Interviewer: The target is a DUF6285 domain-containing protein from a Gammaproteobacteria bacterium: MPLNPPDRLRLLDAILGVLEGERDAATATYETRIALSLLRLVRREVEHGETLLAGERTRLAAMLGEDGDAAALNAQLCERIRSQAIAVDDPALLQHLRKTVLAKLAIDNPRYSAYLRATEPPGASR

The starting nanobody, numbered sequentially along the chain: QVQLQESGGGLVQAGGSLRLSCAASGITSIMNTVAWYRQTPGKQRERIAIITSVGLTRYVDSVKGRFTISRDDAKNTMYLQMNSLIPEDTAVYYCNLNLVVDDRSTNFWGRGTQVTVSS

Co-folded model of the target and the binder:
Amino acid sequence: MPLNPPDRLRLLDAILGVLEGERDAATATYETRIALSLLRLVRREVEHGETLLAGERTRLAAMLGEDGDAAALNAQLCERIRSQAIAVDDPALLQHLRKTVLAKLAIDNPRYSAYLRATEPPGASR
Amino acid sequence: QVQLQESGGGLVQAGGSLRLSCAASGITSIMNTVAWYRQTPGKQRERIAIITSVGLTRYVDSVKGRFTISRDDAKNTMYLQMNSLIPEDTAVYYCNLNLVVDDRSTNFWGRGTQVTVSS
């Protein structure tokens, strides 16, 4: 039975608190450090994933001139690129793809995502 | 504030042509989606042509091959070239502009311009 995001975050924070206590007890294992890293990744996905997906969907719908969920719109985007109806170097396409990649990297690898954002030209994220 | 101003409507004989224009002012971003709609009395407003920021175009079957939508992003202006007009094309034509800013979509509408095709 799926939990709502606030309930899932509370459960994840409780589990993280237990594992962080074990790490601080000076008997932490390699497996404990990996478990913490993976749980923090899951926590970021639960906290931010829906908002980022909604933004991706909104940009896709406008760019394609169609309605649909993000999965359907991404399939349509791929087909239009494959058929050359959209140029692979189109500035609007590239701006959308960059925003999508940075959002996913912020969840998957926040240190690298912070580096990419720090080196980004001011106009690129507009 | 975003404002859309339409021009080019009027009376034309069947078989003739018209070119509608819609100038957008007050925008600071790229026009995302540009569309033309039309409405006849007693019917719902119908989208007849769309062109997106990546150049994709779509037309309803009743105008396909006769109407051409285009945009000039340098002038923030959108166009509808209407050829081979028939009396059934008589309607009020509206331009529509979609902007996406900070992942939020907003639609803007013109006042409409009357096109009348006489037989």
């Amino acid at each position: 039975m799926p939990l709502n995001p606030p309930d899932r975050l509370r459960l994840l924070d409780a589990i993280l608190g237990v594992l962080e206590g074990e790490r601080d007890a000076a008997t932490a294992t390699y497996e404990t450090r990996i478990a913490l890293s993976l749980l923090r990744l899951v926590r970021r996905e639960v906290e931010h994933g829906e908002t980022l997906l909604a933004g991706e969907r909104t940009r896709l719908a406008a760019m394609l001139g169609e309605d649909g969920d993000a999965a359907a719109l991404n399939a349509q985007l791929c087909e239009r690129i494959r058929s050359q109806a959209i140029a692979v170097d189109d500035p609007a396409l590239l701006q959308h793809l960059r925003k999508t990649v940075l959002a996913k990297l912020a969840i998957d690898n926040p240190r690298y995502s912070a580096y990419l954002r720090a080196t980004e030209p001011p106009g690129a994220s507009r | 504030q975003v404002q859309l101003q339409e021009s080019g409507g009027g009376l034309v004989q069947a078989g003739g042509s018209l070119r509608l224009s819609c100038a957008a002012s007050g925008i600071t971003s790229i026009m995302n989606t540009v569309a033309w709609y039309r409405q006849t009395p007693g019917k719902q407003r119908e989208r007849i042509a769309i062109i997106t920021s990546v150049g994709l175009t779509r037309y309803v079957d009743s105008v396909k091959g006769r109407f051409t939508i285009s945009r000039d992003d340098a002038k923030n202006t959108m166009y509808l070239q209407m050829n081979s007009l028939i009396p059934e094309d008589t309607a009020v034509y509206y331009c529509n502009l979609n902007l996406v800013v900070d992942d939020r979509s907003t639609n803007f509408w013109g006042r409409g311009t009357q096109v009348t095709v006489s037989s």

Designer: Every structure and binding effect described here is computed, not measured.

Interviewer: What is your best estimate of whether Asp103Leu + Arg104His strengthens, weakens or preserves binding?

Designer: Weakens it greatly, by this estimate. In the starting design, our template, Asp103 of CDR3 lies against the target's Gly55 and forms a salt bridge with its Arg59, while the binder's Arg104 has no steady partner. The mutant has no reliable placement on the target. Leucine cannot pair with a positive charge, which may be the cause.

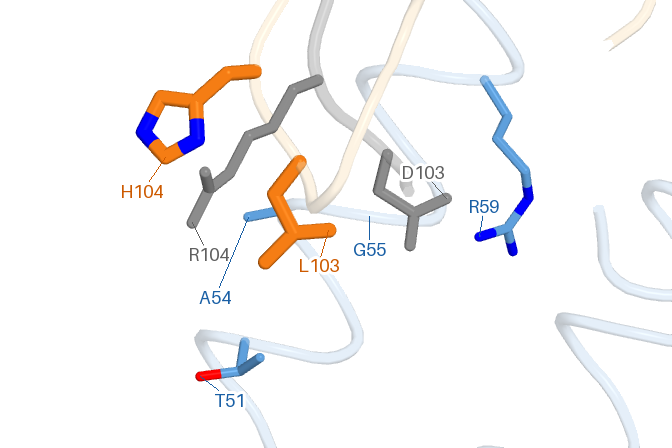
Asp103Leu + Arg104His near the target's Gly55 and Arg59, with old side chains gray, new ones orange and target residues blue. Dashes in these pictures mark polar contacts in a single prediction; the text counts only contacts that most of the models share.

Interviewer: Is Ile50Leu + Ser53Glu + Asp103Asn likely to make the binder stickier?

Designer: No, likely far less sticky, and its position on the target is uncertain. Asparagine keeps aspartate's shape but lacks the charge that attracts the target's Arg59. In CDR2, Ile50 and Ser53 only graze the target, though a glutamate at 53 could be repelled by the target's nearby Asp90.

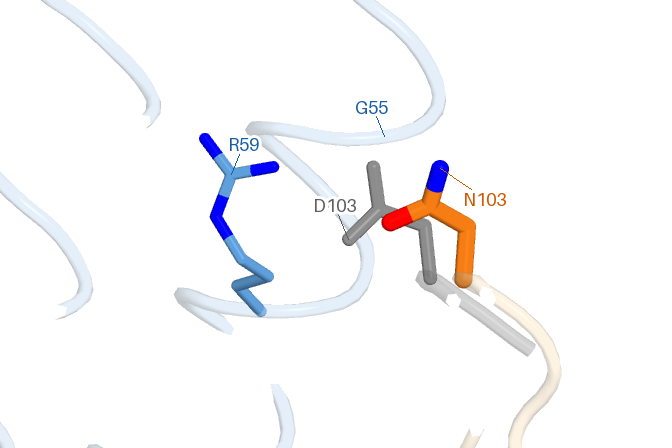
Asp103Asn laid onto the template's pose, beside the target's Gly55 and Arg59.

Interviewer: Up, down or flat: how does Thr33Phe + Leu56Thr + Arg58Tyr affect binding?

Designer: Sharply down, in the prediction, with no trustworthy pose. Thr33 in CDR1 hydrogen-bonds to the target's Ala62 backbone, which a phenylalanine side chain cannot do. In CDR2, Leu56 rests on the target's Leu64, Arg80 and Ile86, while Arg58 bonds to the target's Leu64 backbone and pairs with its Glu66. Threonine offers less greasy surface and tyrosine no charge, so any of the three could be responsible.

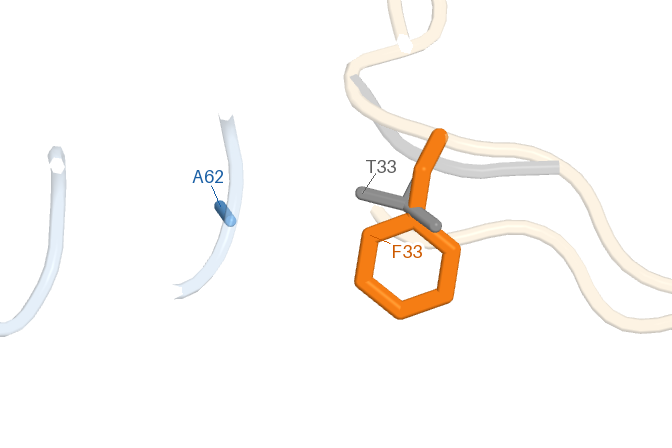
Thr33Phe superimposed on the template's pose, next to the target's Ala62.

Interviewer: Would Asn32Arg + Leu56Ile + Asn98Arg tighten or loosen the grip?

Designer: Loosen it a great deal, as modelled, leaving no clear binding position. Both asparagines, in CDR1 and CDR3, just brush the target's Ala62. Two long, positive side chains there might crowd the interface and repel the target's Arg59. Isoleucine also branches closer to the backbone than leucine, possibly spoiling the fit at 56.

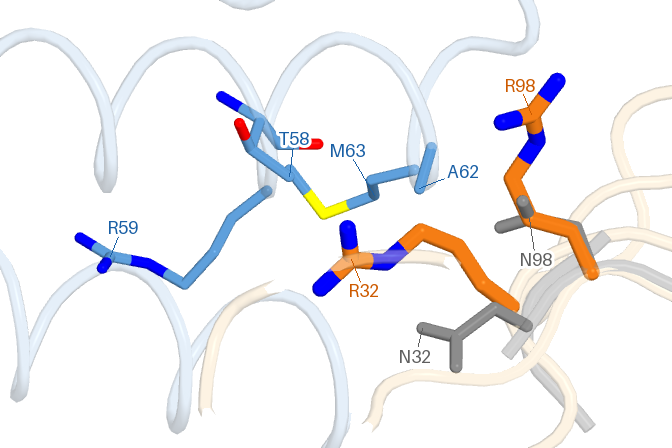
Asn32Arg + Asn98Arg laid onto the template's pose, near the target's Thr58, Arg59, Ala62 and Met63.

Interviewer: Would you estimate that Ile50Gln + Arg58His + Asp103Pro strengthens, weakens or preserves binding?

Designer: Weakens it severely, by this estimate, and no convincing complex emerges. Ile50 only skims the target's Gly65, but the other two residues supply the template's salt bridges. Histidine is mostly neutral, a poor partner for the target's Glu66, and proline offers its Arg59 no charge while restricting the loop.

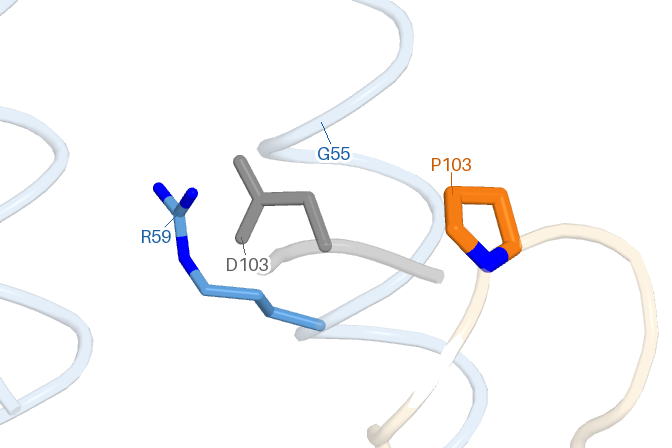
Asp103Pro overlaid on the template's pose, by the target's Gly55 and Arg59.

Interviewer: Should Ser53Ala + Arg58Ser + Asp103Asn make it stickier?

Designer: No, likely much less sticky, again without a dependable pose. Ser53 has only light contacts to lose. Neutral residues at 58 and 103 give up the charge pairing with the target's Glu66 and Arg59, which seems the likelier explanation.

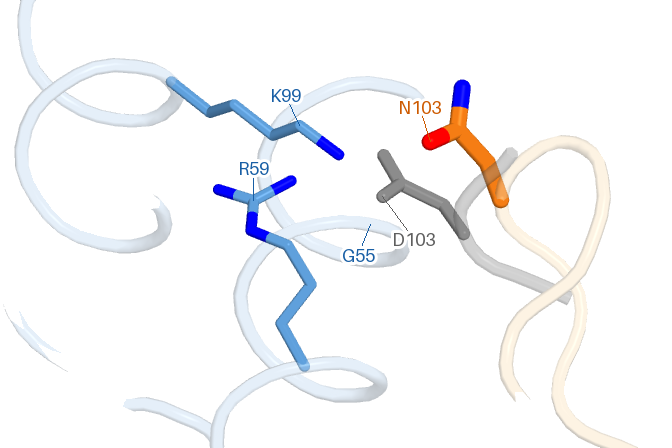
Asp103Asn laid onto the template's pose, with the target's Gly55, Arg59 and Lys99.

Interviewer: Up, down or flat for Val54Gln + Leu56Ile + Val100Ile?

Designer: Predicted to go far down, with the placement unresolved. Val54 in CDR2 sits against the target's Met63, Ile86 and Asp90, a largely hydrophobic patch that may not suit polar glutamine. The isoleucines are subtler changes, though they could disturb Leu56's packing and that of CDR3's Val100 against the target's Thr58.

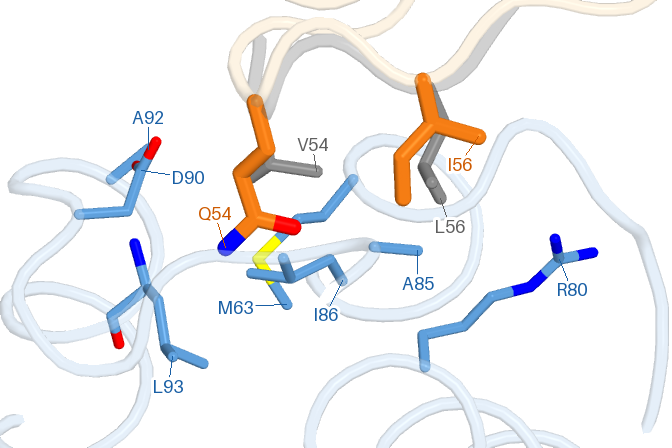
Val54Gln + Leu56Ile on the template's pose, among the target's Met63, Arg80, Ile86 and Asp90.

Interviewer: Does Thr33Gln + Arg58Lys tighten or loosen the hold?

Designer: It is predicted to tighten it, and this mutant becomes the template. Gln33 reaches further than threonine, hydrogen-bonding to the backbone of the target's Ala61 as well as Ala62, and resting against the latter. Lys58 keeps the salt bridge with the target's Glu66, shifts its backbone bond from Leu64 to Gly65, and in this model avoids the target's like-charged Arg80. Either mutation could account for the gain.

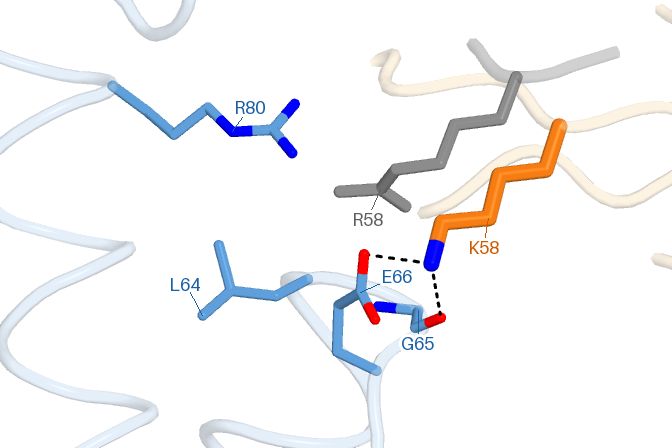
Arg58Lys beside the target's Leu64, Gly65, Glu66 and Arg80.

Interviewer: By your estimate, does Ser29Thr + Val54Lys + Asp103Asn strengthen, weaken or preserve binding?

Designer: Weakens it greatly, by my estimate, and no pose is credible. Ser29 in CDR1 hardly reaches the target's Arg126. Lysine, however, brings a charge to Val54's greasy patch, and Asp103 now pairs with both Arg59 and Lys99 of the target, so neutralizing it probably costs both bridges.

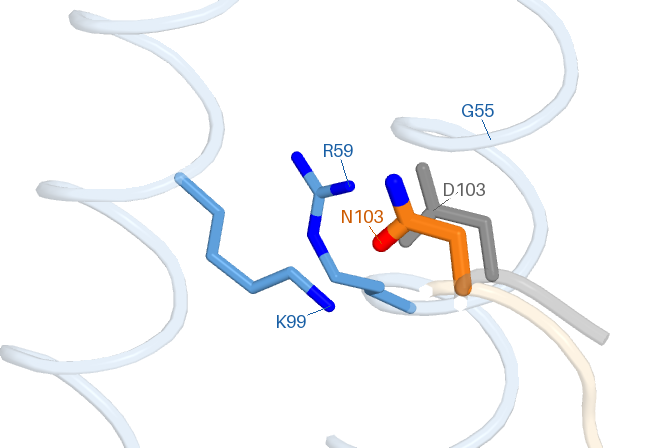
Asp103Asn superimposed on the template's pose, near the target's Gly55, Arg59 and Lys99.

Interviewer: Is the binder likely to be stickier with Thr28Ile + Ser53Ala + Gly55Asn?

Designer: Yes, likely stickier, so these carry forward into the template. Ala53 settles against the target's Met63 and makes a backbone-to-backbone hydrogen bond with its Ala62. Ile28, like the threonine, only grazes the target's Arg126, and Asn55 newly brushes its Asp90. Lys58 loses its bond to the target's Gly65, but CDR1 gains packing: Ile30 on the target's Pro91, and Met31 on its Arg59 and Ala62. Alanine may allow closer seating, which would suggest that its companions caused the earlier loss with Ser53Ala.

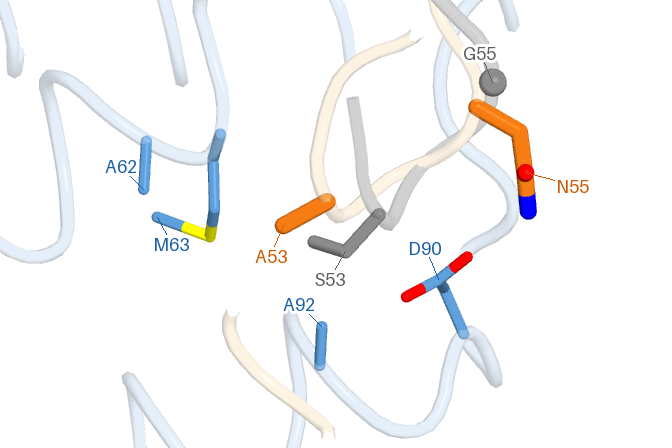
Ser53Ala + Gly55Asn near the target's Ala62, Met63, Asp90 and Ala92.

Interviewer: Is binding up, down or flat with Val100Tyr + Arg104Tyr?

Designer: Steeply down, as computed. Tyr100 keeps valine's contact with the target's Thr58 and adds Ala62, while Tyr104 just reaches that same threonine. Yet the binder's Asp103 loses the target's Gly55 and both salt bridges. The rings may displace CDR3, trading valuable charge pairs for a little packing.

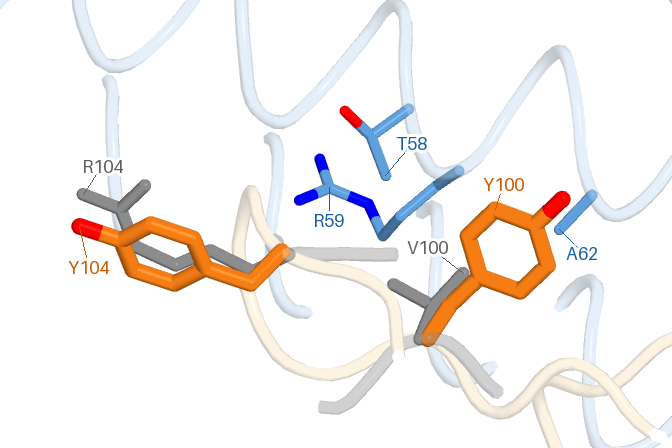
Val100Tyr + Arg104Tyr by the target's Thr58, Arg59 and Ala62.

Interviewer: Would Gln33Leu + Thr52Val + Asp103Tyr tighten or loosen the grip?

Designer: Likely loosen it drastically, with no reliable placement. Gln33 rests on the target's Ala62, and Thr52 in CDR2 lies against its Met63 and hydrogen-bonds to that residue's backbone. Valine has threonine's shape without the hydroxyl, leucine is likewise nonpolar, and tyrosine cannot replace Asp103's salt bridges. Lost polar pairing is a plausible cause.

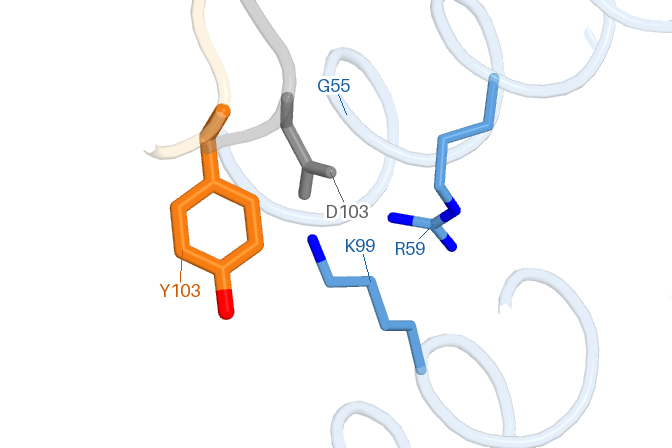
Asp103Tyr laid onto the template's pose, beside the target's Gly55, Arg59 and Lys99.

Interviewer: What is your estimate for Asn55Ser + Leu56Trp: stronger, weaker or preserved?

Designer: Much weaker, by this estimate. Trp56 keeps leucine's contacts with the target's Leu64, Arg80, Ala85 and Ile86, and even bonds to the Leu64 backbone. But Ser55 no longer brushes the target's Asp90, and the binder's Ile30 and Met31 lose their packing on the target's Pro91, Arg59 and Ala62. Perhaps the large ring tilts CDR1 away.

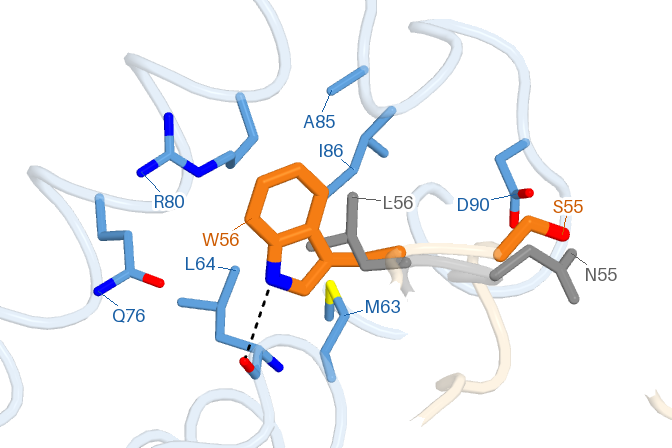
Asn55Ser + Leu56Trp near the target's Leu64, Arg80, Ile86 and Asp90.

Interviewer: Is Ser29Gln + Met31Trp + Val54Trp likely to make it stickier?

Designer: No, likely far less sticky. Gln29 loses a faint contact, while the tryptophans reach more of the target. Trp31 gives up the target's Ala62 but adds its Gln95, His96 and Lys99, and Trp54 adds its Leu64, Leu77 and Ala92, plus a hydrogen bond to Asp90. Meanwhile, the binder's Ala53 and Lys58 lose their bonds to the target's backbone. Bulk may prevent close seating, though the contacts don't fully explain so large a drop.

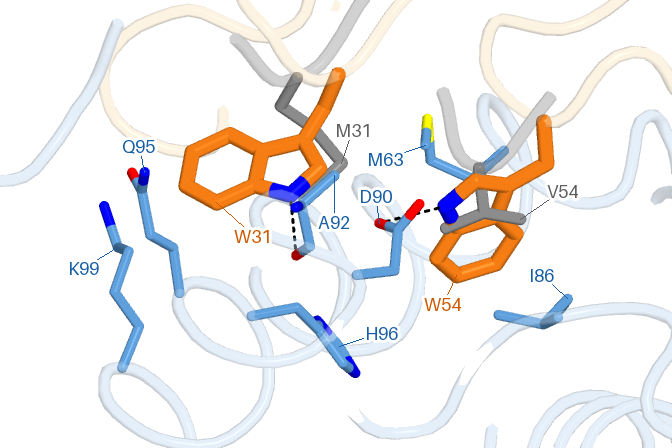
Met31Trp + Val54Trp among the target's Met63, Ile86, Asp90, Gln95, His96 and Lys99.

Interviewer: Up, down or flat for Thr57Ile + Leu99Glu + Ser105Ala?

Designer: Up, in the prediction, making this the template. The binder's position 57 in CDR2 and 99 in CDR3 have no steady contact before or after, and 105 still only grazes the target's Thr58. Elsewhere, Thr52 gains packing on the target's Leu64, and Ala53 on its Ala62. The effect may be indirect, as the mutated residues' contacts don't explain it.

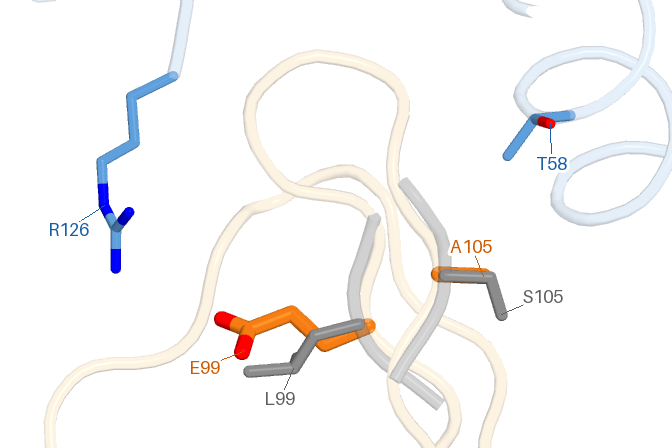
Leu99Glu + Ser105Ala with the target's Thr58 and Arg126.

Interviewer: Which design comes out best overall?

Designer: That one, carrying Thr28Ile + Thr33Gln + Ser53Ala + Gly55Asn + Thr57Ile + Arg58Lys + Leu99Glu + Ser105Ala. It is predicted to bind far better than the start, with moderate confidence in its interface. Its sequence is: QVQLQESGGGLVQAGGSLRLSCAASGIISIMNQVAWYRQTPGKQRERIAIITAVNLIKYVDSVKGRFTISRDDAKNTMYLQMNSLIPEDTAVYYCNLNEVVDDRATNFWGRGTQVTVSS

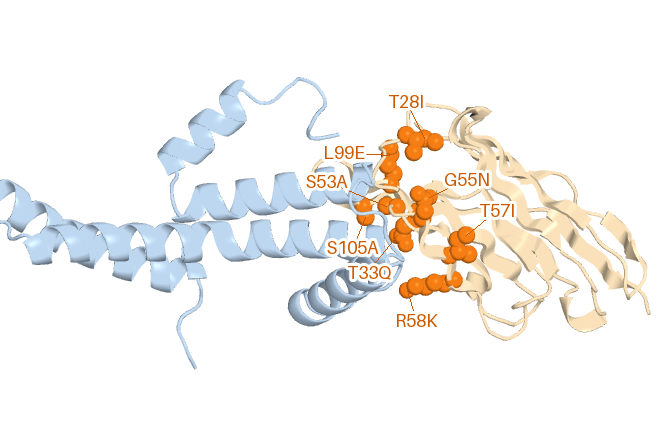
The final complex, with the target pale blue, the binder pale orange and side chains that differ from the start as orange spheres.

Interviewer: What does this target want from a binder?

Designer: The predictions favor a close fit against the target's stretch from Ala62 to Glu66, flanked by salt bridges. That means aspartate at binder position 103 for the target's Arg59 and Lys99, and a positive residue at 58 for its Glu66. In CDR2, they favor Thr52 and a small Ala53 bonding to the target's backbone, with moderately sized, hydrophobic Val54 and Leu56 covering its Met63, Leu64 and Ile86. The binder's Ile30, Met31, Gln33 and Val100 add packing.

They disfavor removing either charge, putting polar residues at 54, or adding bulky rings at 31, 54, 56 or 100, where new contacts come alongside losses elsewhere. Since no mutation appears alone, each preference is an inference from combinations.